# Nanobody substitutions against a DUF1801 domain-containing protein

The target was a DUF1801 domain-containing protein from Alphaproteobacteria.

Target sequence: MSAPPVPEPVARTIARYPAPVATRLMEIRALIFAVAARTEGVGPLTEALKWGEPAYLTEASRSGTTIRLGATRSSPDAAAVLLNCRTSLVESFRAGFADVFAFEGNRAVIMPIAGPLPQAPLILCLRAALTYRRR

Starting nanobody (both chains numbered sequentially): QVQLQESGGGLVQAGGSLRLSCAASGIDLSISLVAWYRQTPGKQRERIAIILSEDGSKYVDSVKGRFTISRDDAKNTMYLQMNSLIPEDTAVYYCNLLSVVDHRIREFWGRGTQVTVSS

Folding the sequences together gives this model.
């Protein structure tokens, strides 16, 4: 199943990034919807802007924590997945994948600039985020 | 409960080949991130191979071109094919699995299997 059409405000925001970053952000967006669709209990996502960035929320199910997409000031040429710094997500991911991704604080997982998207570890992170609040 | 069981280790002469297997139970390998590590005495455990995507895996330089990680999701088993072995490959080899369990990323390890490469 393909991701839904991109809402106009989200599309405009992504289009403001350099073309390689925008392409990468669209790839990650597609993975977010694919993981949500294949993960029991996640349900439909709300896609909107939060703090001026694309955001993906499990408002209906309340299953997860918000995922945002963008870039960081420290790495403006790389796409990033932005997560709530109070969760364990970025910390856990840094411990295992410092040689695959870069990181900023406890909030950002920064994609490699070159080569294919490392989908397997990224899917793991997204699934954990989308189910983070389930007990 | 999650269990990982390595097999296929042993003694082999330099230049030889071995294939390590790691059978998983209690967890679905197809939705997990799989890797192989090795450890020599006195050193930290080193990740030597990891599957990053359907079409891509990452290896440390010392094994690149000689070792191949793979998985068979129907058998819930991951593999490490080791060719052109050298004495420096002597180590305990561990399979490693990361998965979302109880809504968190959890790490699981096998017990390890010894590989000894004689000159």
């Amino acid at each position: 199943m393909s991701a839904p059409p991109v809402p106009e405000p989200v599309a405009r925001t992504i289009a403001r990034y350099p073309a390689p970053v925008a392409t990468r952000l669209m790839e990650i967006r597609a993975l977010i919807f694919a993981v949500a669709a294949r993960t029991e209990g996640v349900g439909p996502l709300t896609e909107a802007l939060k703090w001026g960035e694309p955001a993906y929320l499990t408002e209906a199910s309340r299953s997860g924590t918000t995922i945002r997409l963008g870039a960081t000031r420290s790495s403006p040429d790389a796409a990033a997945v932005l997560l709530n710094c109070r969760t364990s997500l970025v910390e856990s991911f840094r411990a295992g994948f410092a040689d695959v991704f870069a990181f900023e604080g406890n909030r950002a997982v920064i994609m490699p600039i070159a080569g294919p998207l490392p989908q397997a570890p990224l899917i793991l992170c997204l699934r954990a985020a989308l189910t983070y609040r389930r007990r | 409960q999650v269990q990982l069981q390595e097999s296929g280790g042993g003694l082999v002469q330099a230049g030889g080949s071995l294939r390590l297997s790691c059978a998983a139970s209690g967890i679905d390998l197809s939705i997990s991130l799989v890797a192989w590590y090795r450890q020599t005495p006195g050193k930290q455990r080193e990740r030597i191979a990891i599957i990053l995507s359907e079409d891509g895996s990452k290896y440390v330089d010392s094994v690149k071109g000689r070792f191949t990680i793979s998985r068979d999701d129907a058998k819930n088993t991951m593999y490490l094919q080791m060719n052109s072995l050298i004495p420096e490959d002597t180590a305990v080899y561990y399979c490693n699995l990361l998965s979302v369990v109880d809504h968190r990323i959890r790490e699981f390890w096998g017990r390890g299997t010894q590989v000894t490469v004689s000159s």

All structures and binding outcomes described here came from computational prediction, and none was measured.

## Step 1: I31Y + R104W

I31Y + R104W was predicted to be severely damaging relative to the starting design, the first incumbent. The binder's Ile31, in CDR1, had only grazed target Arg127. Its Arg104, in CDR3, had rested against target Tyr132 and hydrogen-bonded to that residue's backbone, although it also lay near the like charge of target Arg135.

With both aromatic residues in place, the nanobody could not be positioned reliably on the target. Losing the hydrogen bond or adding bulk could have been responsible, but the two substitutions could not be separated. Neither was kept.

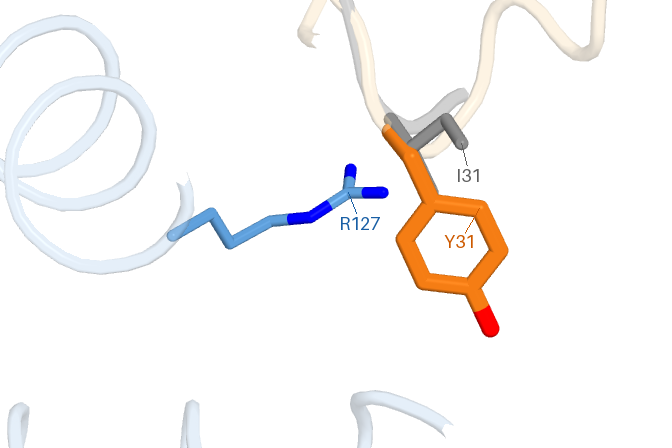
Close-up of I31Y with target Arg127, showing the old side chain in gray, the new one in orange and the target in blue. Dashes in these pictures mark polar contacts in a single prediction; the discussion ignores those that don't recur across predictions.

## Step 2: I50F + V100A

The design carrying I50F + V100A was expected to be a far weaker binder than the incumbent. Ile50, in the binder's CDR2, had made marginal contact with target Phe97, while the binder's Val100, in CDR3, had sat against the helical target residues Arg127 and Ala128.

Again no dependable complex emerged. Phenylalanine may have crowded one site, or alanine may have left too little nonpolar surface at the other. The incumbent stayed.

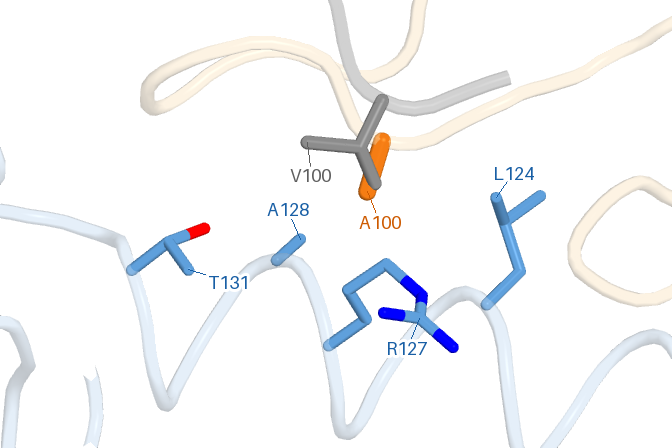
Close-up of binder V100A with target Leu124, Arg127, Ala128 and Thr131.

## Step 3: L52F

On its own, L52F was predicted to impair binding sharply. The binder's Leu52, in CDR2, had formed backbone-to-backbone hydrogen bonds with target Gln119 and Ala120 and laid its side chain against target Pro121.

The phenylalanine variant had no well-defined binding mode and was dropped. Backbone pairing holds two chains close together, so a plausible reading was that a rigid ring could not fit where the smaller, more flexible leucine had.

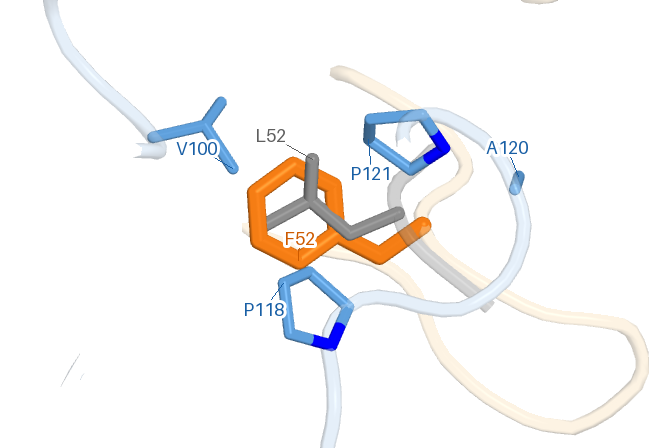
Close-up of L52F with target Val100, Pro118, Ala120 and Pro121.

## Step 4: I50L + V100I

I50L + V100I was predicted to be neutral. The binder's Leu50 brushed target Phe97, as isoleucine had, and also target Val100. The binder's Ile100 retained the contacts with target Arg127 and Ala128 and reached Leu124 as well.

Elsewhere, binder Lys58 exchanged its salt bridge with target Asp99 for simple packing, and binder Arg104 stopped leaning on target Tyr132. Gains and losses may have cancelled. These conservative aliphatic changes appeared to fit, but the incumbent was retained.

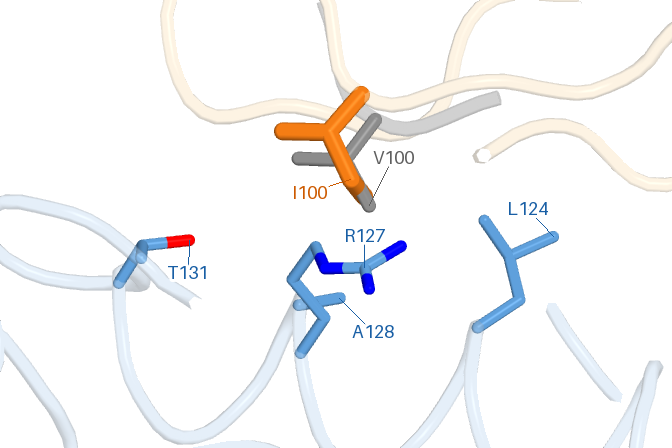
Close-up of binder V100I with target Leu124, Arg127, Ala128 and Thr131.

## Step 5: H103G

H103G was predicted to be strongly advantageous. The binder's His103, in CDR3, had lain against Arg134 in a target loop. Glycine gave up that contact and made only light ones with target Ala128, Thr131 and Tyr132.

The contacts alone did not explain so large a gain. Glycine has no side chain and can adopt backbone angles that other residues disfavor, so it may have let CDR3 settle more comfortably against the target. This design became the incumbent.

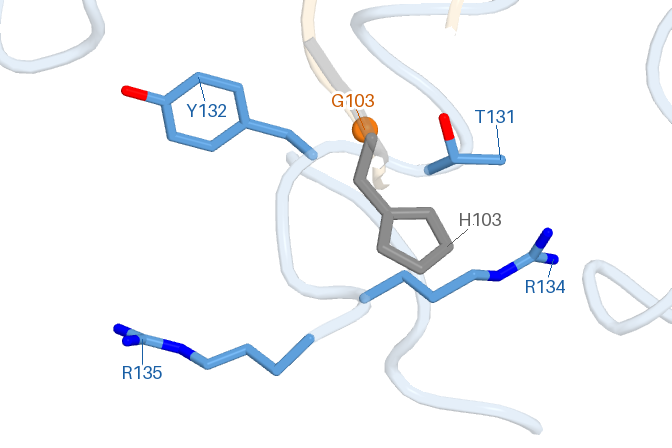
Close-up of H103G with target Thr131, Tyr132, Arg134 and Arg135.

## Step 6: S53T + L98R

Added to the new incumbent, S53T + L98R was predicted to be tolerated, with no clear gain. In the binder's CDR2, Ser53 had skimmed target Leu117, Gln119 and Ala120, and threonine was similarly peripheral beside Leu117, Pro118 and Gln119. In CDR3, Arg98 met target Phe97 and Leu124 just as Leu98 had.

Arginine has a nonpolar stretch before its charged tip, which may have stood in for leucine against those hydrophobic residues. The pair was not carried forward.

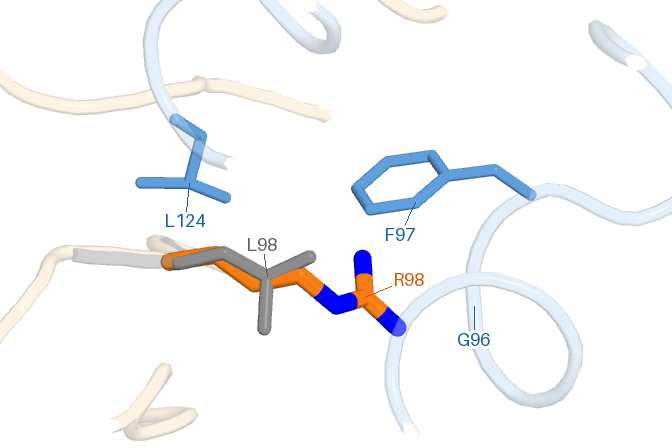
Close-up of L98R with target Gly96, Phe97 and Leu124.

## Step 7: G56D + L98A

G56D + L98A was predicted to improve binding. The binder's Gly56, in CDR2, had made no consistent contact, whereas aspartate settled against Pro116 in a target loop, with no salt bridge involved. Shortening binder Leu98 to alanine removed its contact with target Phe97 and left only a faint one with Leu124.

The benefit could have come from the added CDR2 contact, from reduced crowding at position 98, or from both. A large side chain at 98 was evidently dispensable in this setting. Both substitutions joined Gly103 in the incumbent.

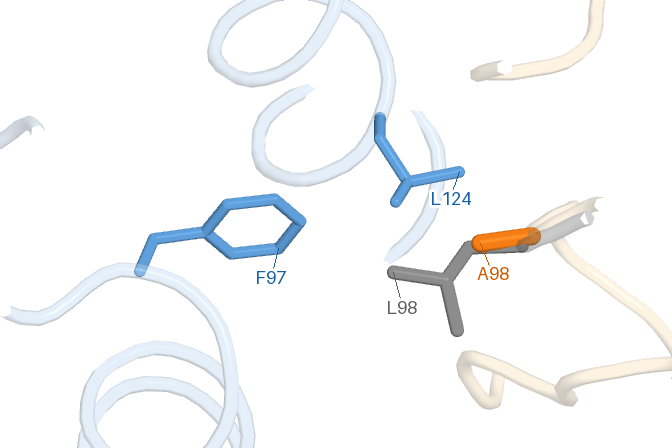
Close-up of L98A with target Phe97 and Leu124.

## Step 8: G103R

The prediction for G103R was strongly deleterious. In place of glycine's light contacts with target Ala128, Thr131 and Tyr132, the binder's Arg103 lay against target Arg134 and hydrogen-bonded to its backbone. Meanwhile, the binder's Val100 lost the contact it had by then formed with target Leu124.

A new hydrogen bond therefore did not ensure a better design. The long side chain may have shifted CDR3 away from the helix, and its positive charge was probably a poor match for the neighboring target arginines. Gly103 remained.

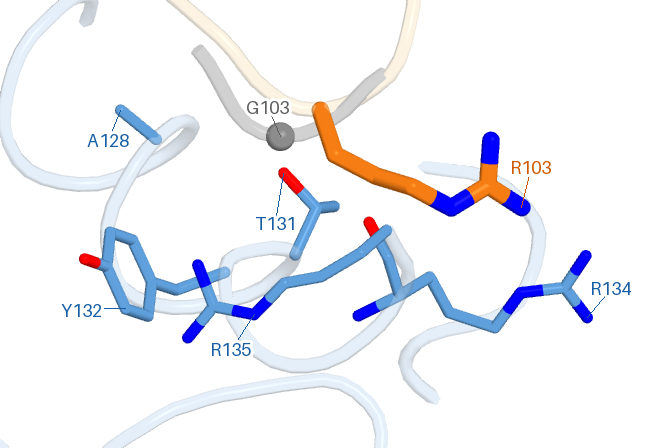
Close-up of G103R with target Ala128, Thr131, Tyr132, Arg134 and Arg135.

## Step 9: L33W

L33W was predicted to be very harmful. The binder's Leu33, in CDR1, had nestled among target Phe97, Ala120, Pro121 and Leu124, a hydrophobic patch formed by helical residues. Tryptophan kept the first three contacts but lost Leu124.

The site was chemically suited to a nonpolar residue, so the difficulty was probably size and shape, with the broad indole ring unable to seat as leucine had. The incumbent was unchanged.

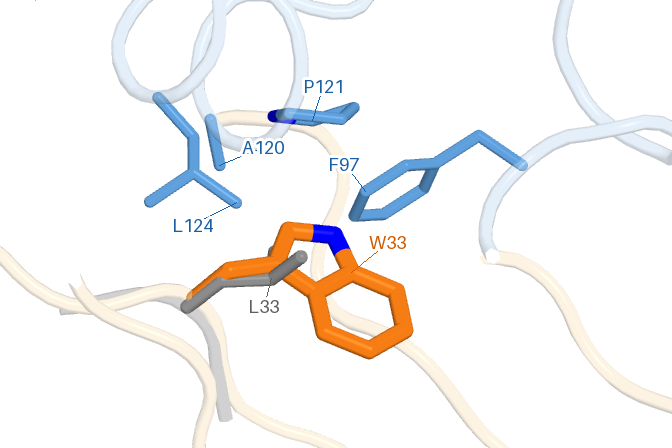
Close-up of L33W with target Phe97, Ala120, Pro121 and Leu124.

## Step 10: I50T

I50T was predicted to be harmless, though no improvement. The binder's Ile50 had only just reached target Phe97, and the smaller, more polar threonine had no lasting contact with the target. That marginal interaction apparently contributed little in this design. Ile50 was retained.

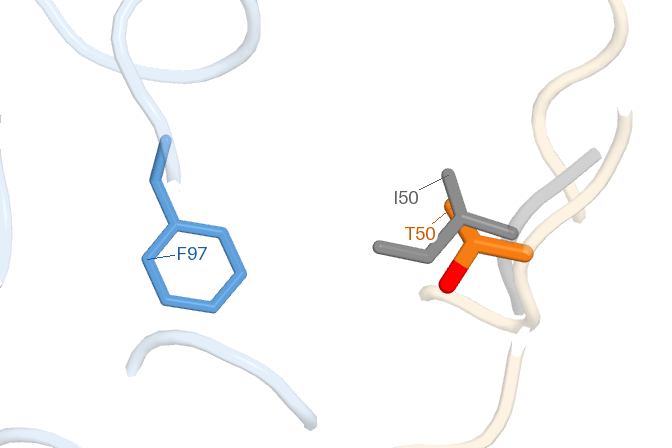
Close-up of I50T with target Phe97.

## Step 11: L52V

With L52V, the nanobody was expected to be a weaker binder. In the incumbent, binder Leu52 lay against target Val100, Pro118 and Pro121. Valine preserved both proline contacts and the backbone hydrogen bonds to target Gln119 and Ala120, but no longer reached target Val100. Binder Asp56 also lost its contact with target Pro116.

Together with the more severe L52F result, this suggested a narrow size preference, with valine too short and phenylalanine too bulky. Leucine stayed.

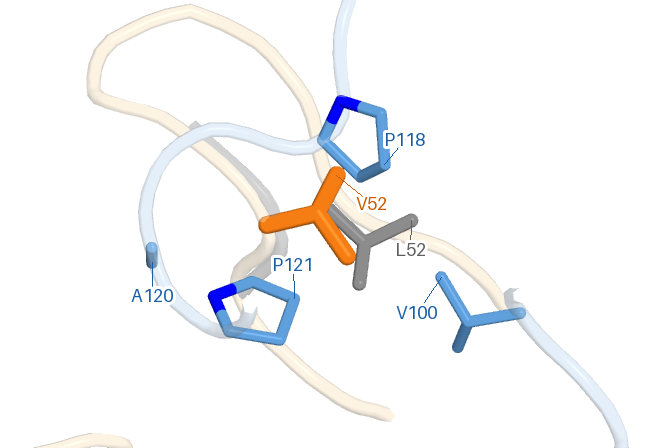
Close-up of L52V with target Val100, Pro118, Ala120 and Pro121.

## Step 12: G103P

G103P was predicted to damage binding heavily. Like glycine, the binder's Pro103 made only glancing contacts, now with target Thr131, Tyr132, Arg134 and Arg135. Its neighbor, binder Arg104, lost both its packing against target Tyr132 and its hydrogen bond to that backbone.

Proline is compact and uncharged, so length and charge could not account for every loss at this position. Its ring restricts the backbone, which supported the inference that glycine's flexibility mattered. The substitution was discarded.

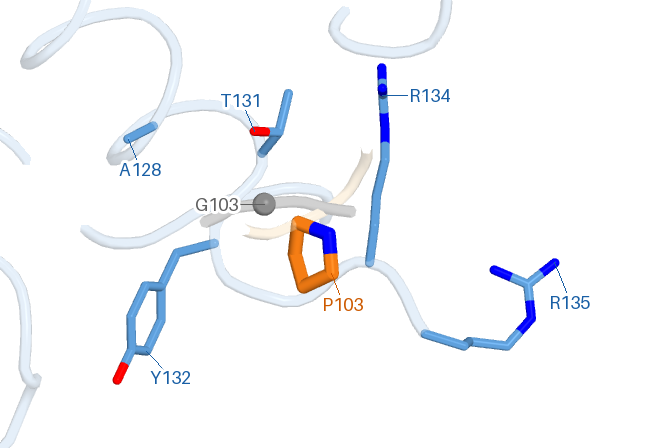
Close-up of G103P with target Ala128, Thr131, Tyr132, Arg134 and Arg135.

## Step 13: I31Y + V100W

I31Y + V100W was predicted to be highly deleterious. The binder's Ile31, which by now made a backbone hydrogen bond to target Arg127, gave way to a tyrosine lying against target Arg38 and Arg127. The binder's Val100 had rested on target Leu124, Arg127 and Ala128. Tryptophan instead met Leu89, Ala128 and Tyr132 and hydrogen-bonded to Thr131.

Established interactions disappeared elsewhere: binder Leu33 left target Leu124, and binder Arg47 and Arg104 lost their hydrogen bonds to the backbones of target Gly96 and Tyr132, respectively. Such scattered losses suggested that the added bulk had displaced the nanobody. I31Y had now appeared in two poorly performing pairs, but never alone, so its share remained uncertain. The incumbent stood.

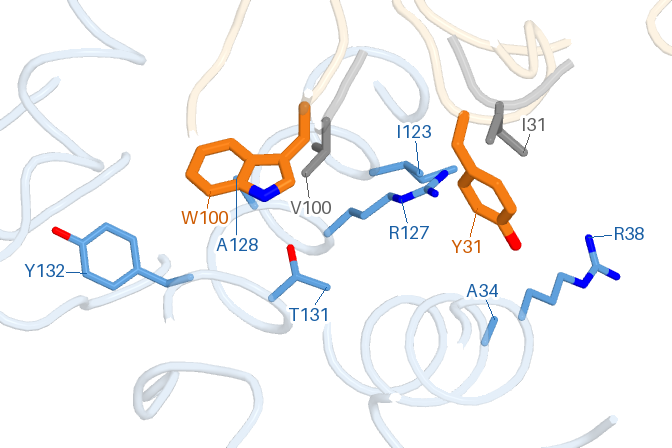
Close-up of binder V100W and I31Y with target residues including Arg38, Arg127, Ala128, Thr131 and Tyr132.

## Step 14: A98L + G103H

A98L + G103H, which restored two starting residues, was predicted to impair binding greatly. The binder's Leu98 regained contact with target Phe97 and Leu124. Its His103 returned to target Arg134 and added a hydrogen bond to the backbone of Arg135. As with G103R, the binder's Val100 lost target Leu124.

The result agreed with the earlier preference for glycine at 103, although a contribution from Leu98 could not be excluded. Ala98 and Gly103 were kept.

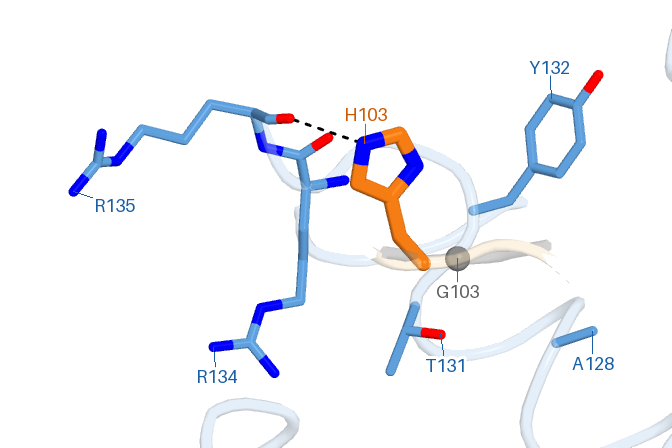
Close-up of G103H with target Ala128, Thr131, Tyr132, Arg134 and Arg135.

## Step 15: L33V

L33V was predicted to be beneficial. Although shorter than leucine, the binder's Val33 maintained the contacts with target Phe97, Ala120, Pro121 and Leu124. In addition, binder Ile31 now rested against target Arg127, and binder Ile50 made fuller contact with target Phe97.

The smaller side chain may have allowed the surrounding binder surface to approach more closely, an interpretation consistent with the large penalty for tryptophan here. This design became the incumbent.

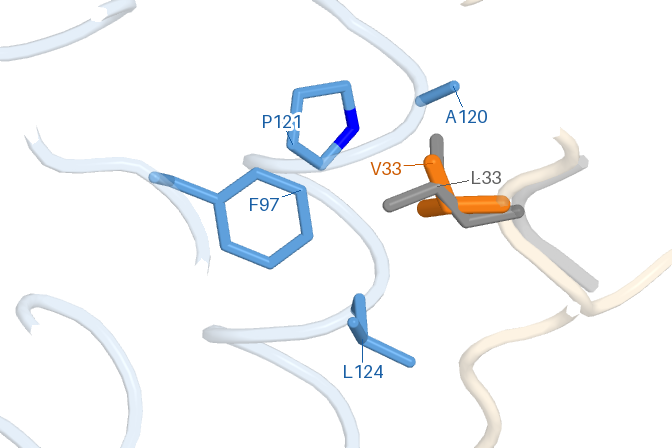
Close-up of L33V with target Phe97, Ala120, Pro121 and Leu124.

## The resulting design and the target's preferences

The best design carried L33V + G56D + L98A + H103G. It had a confidently modelled interface and was expected to be a much stronger binder than the starting nanobody.

Final sequence: QVQLQESGGGLVQAGGSLRLSCAASGIDLSISVVAWYRQTPGKQRERIAIILSEDDSKYVDSVKGRFTISRDDAKNTMYLQMNSLIPEDTAVYYCNLASVVDGRIREFWGRGTQVTVSS

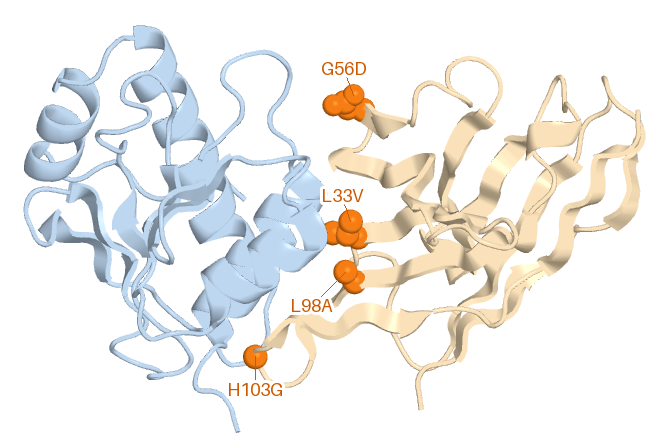
The whole final complex, with the target in pale blue, the binder in pale orange and the side chains that differ from the start as orange spheres.

The predictions favored modest aliphatic side chains against the target's helical surface. Binder Val33 covered target Phe97, Ala120, Pro121 and Leu124, binder Val100 met Leu124, Arg127 and Ala128, and the unaltered binder Ile105 met Phe93, Leu124 and Ala128. Binder position 52 favored leucine, which reached target Val100 and nearby prolines while its backbone paired with Gln119 and Ala120. Binder position 50 was more forgiving, accepting threonine.

Polar interactions complemented this packing. Binder Arg47, in the framework, and Lys58 both formed salt bridges with target Asp99 and hydrogen-bonded to the target backbone, though neither was varied. Binder Arg104 engaged the backbone of target Tyr132, and the backbone of binder Ile31 bonded to target Arg127. Asp56 and Ala98 in the binder were favored as a pair.

The clearest predicted preference was for glycine at binder position 103, over histidine, arginine or proline. The predictions also argued against large aromatic residues at binder positions 33 and 52 and, less certainly because they were tried only in pairs, at 31, 50, 100 and 104. Overall, they favored a close fit from compact side chains and a flexible CDR3 over extra contacts gained through bulk.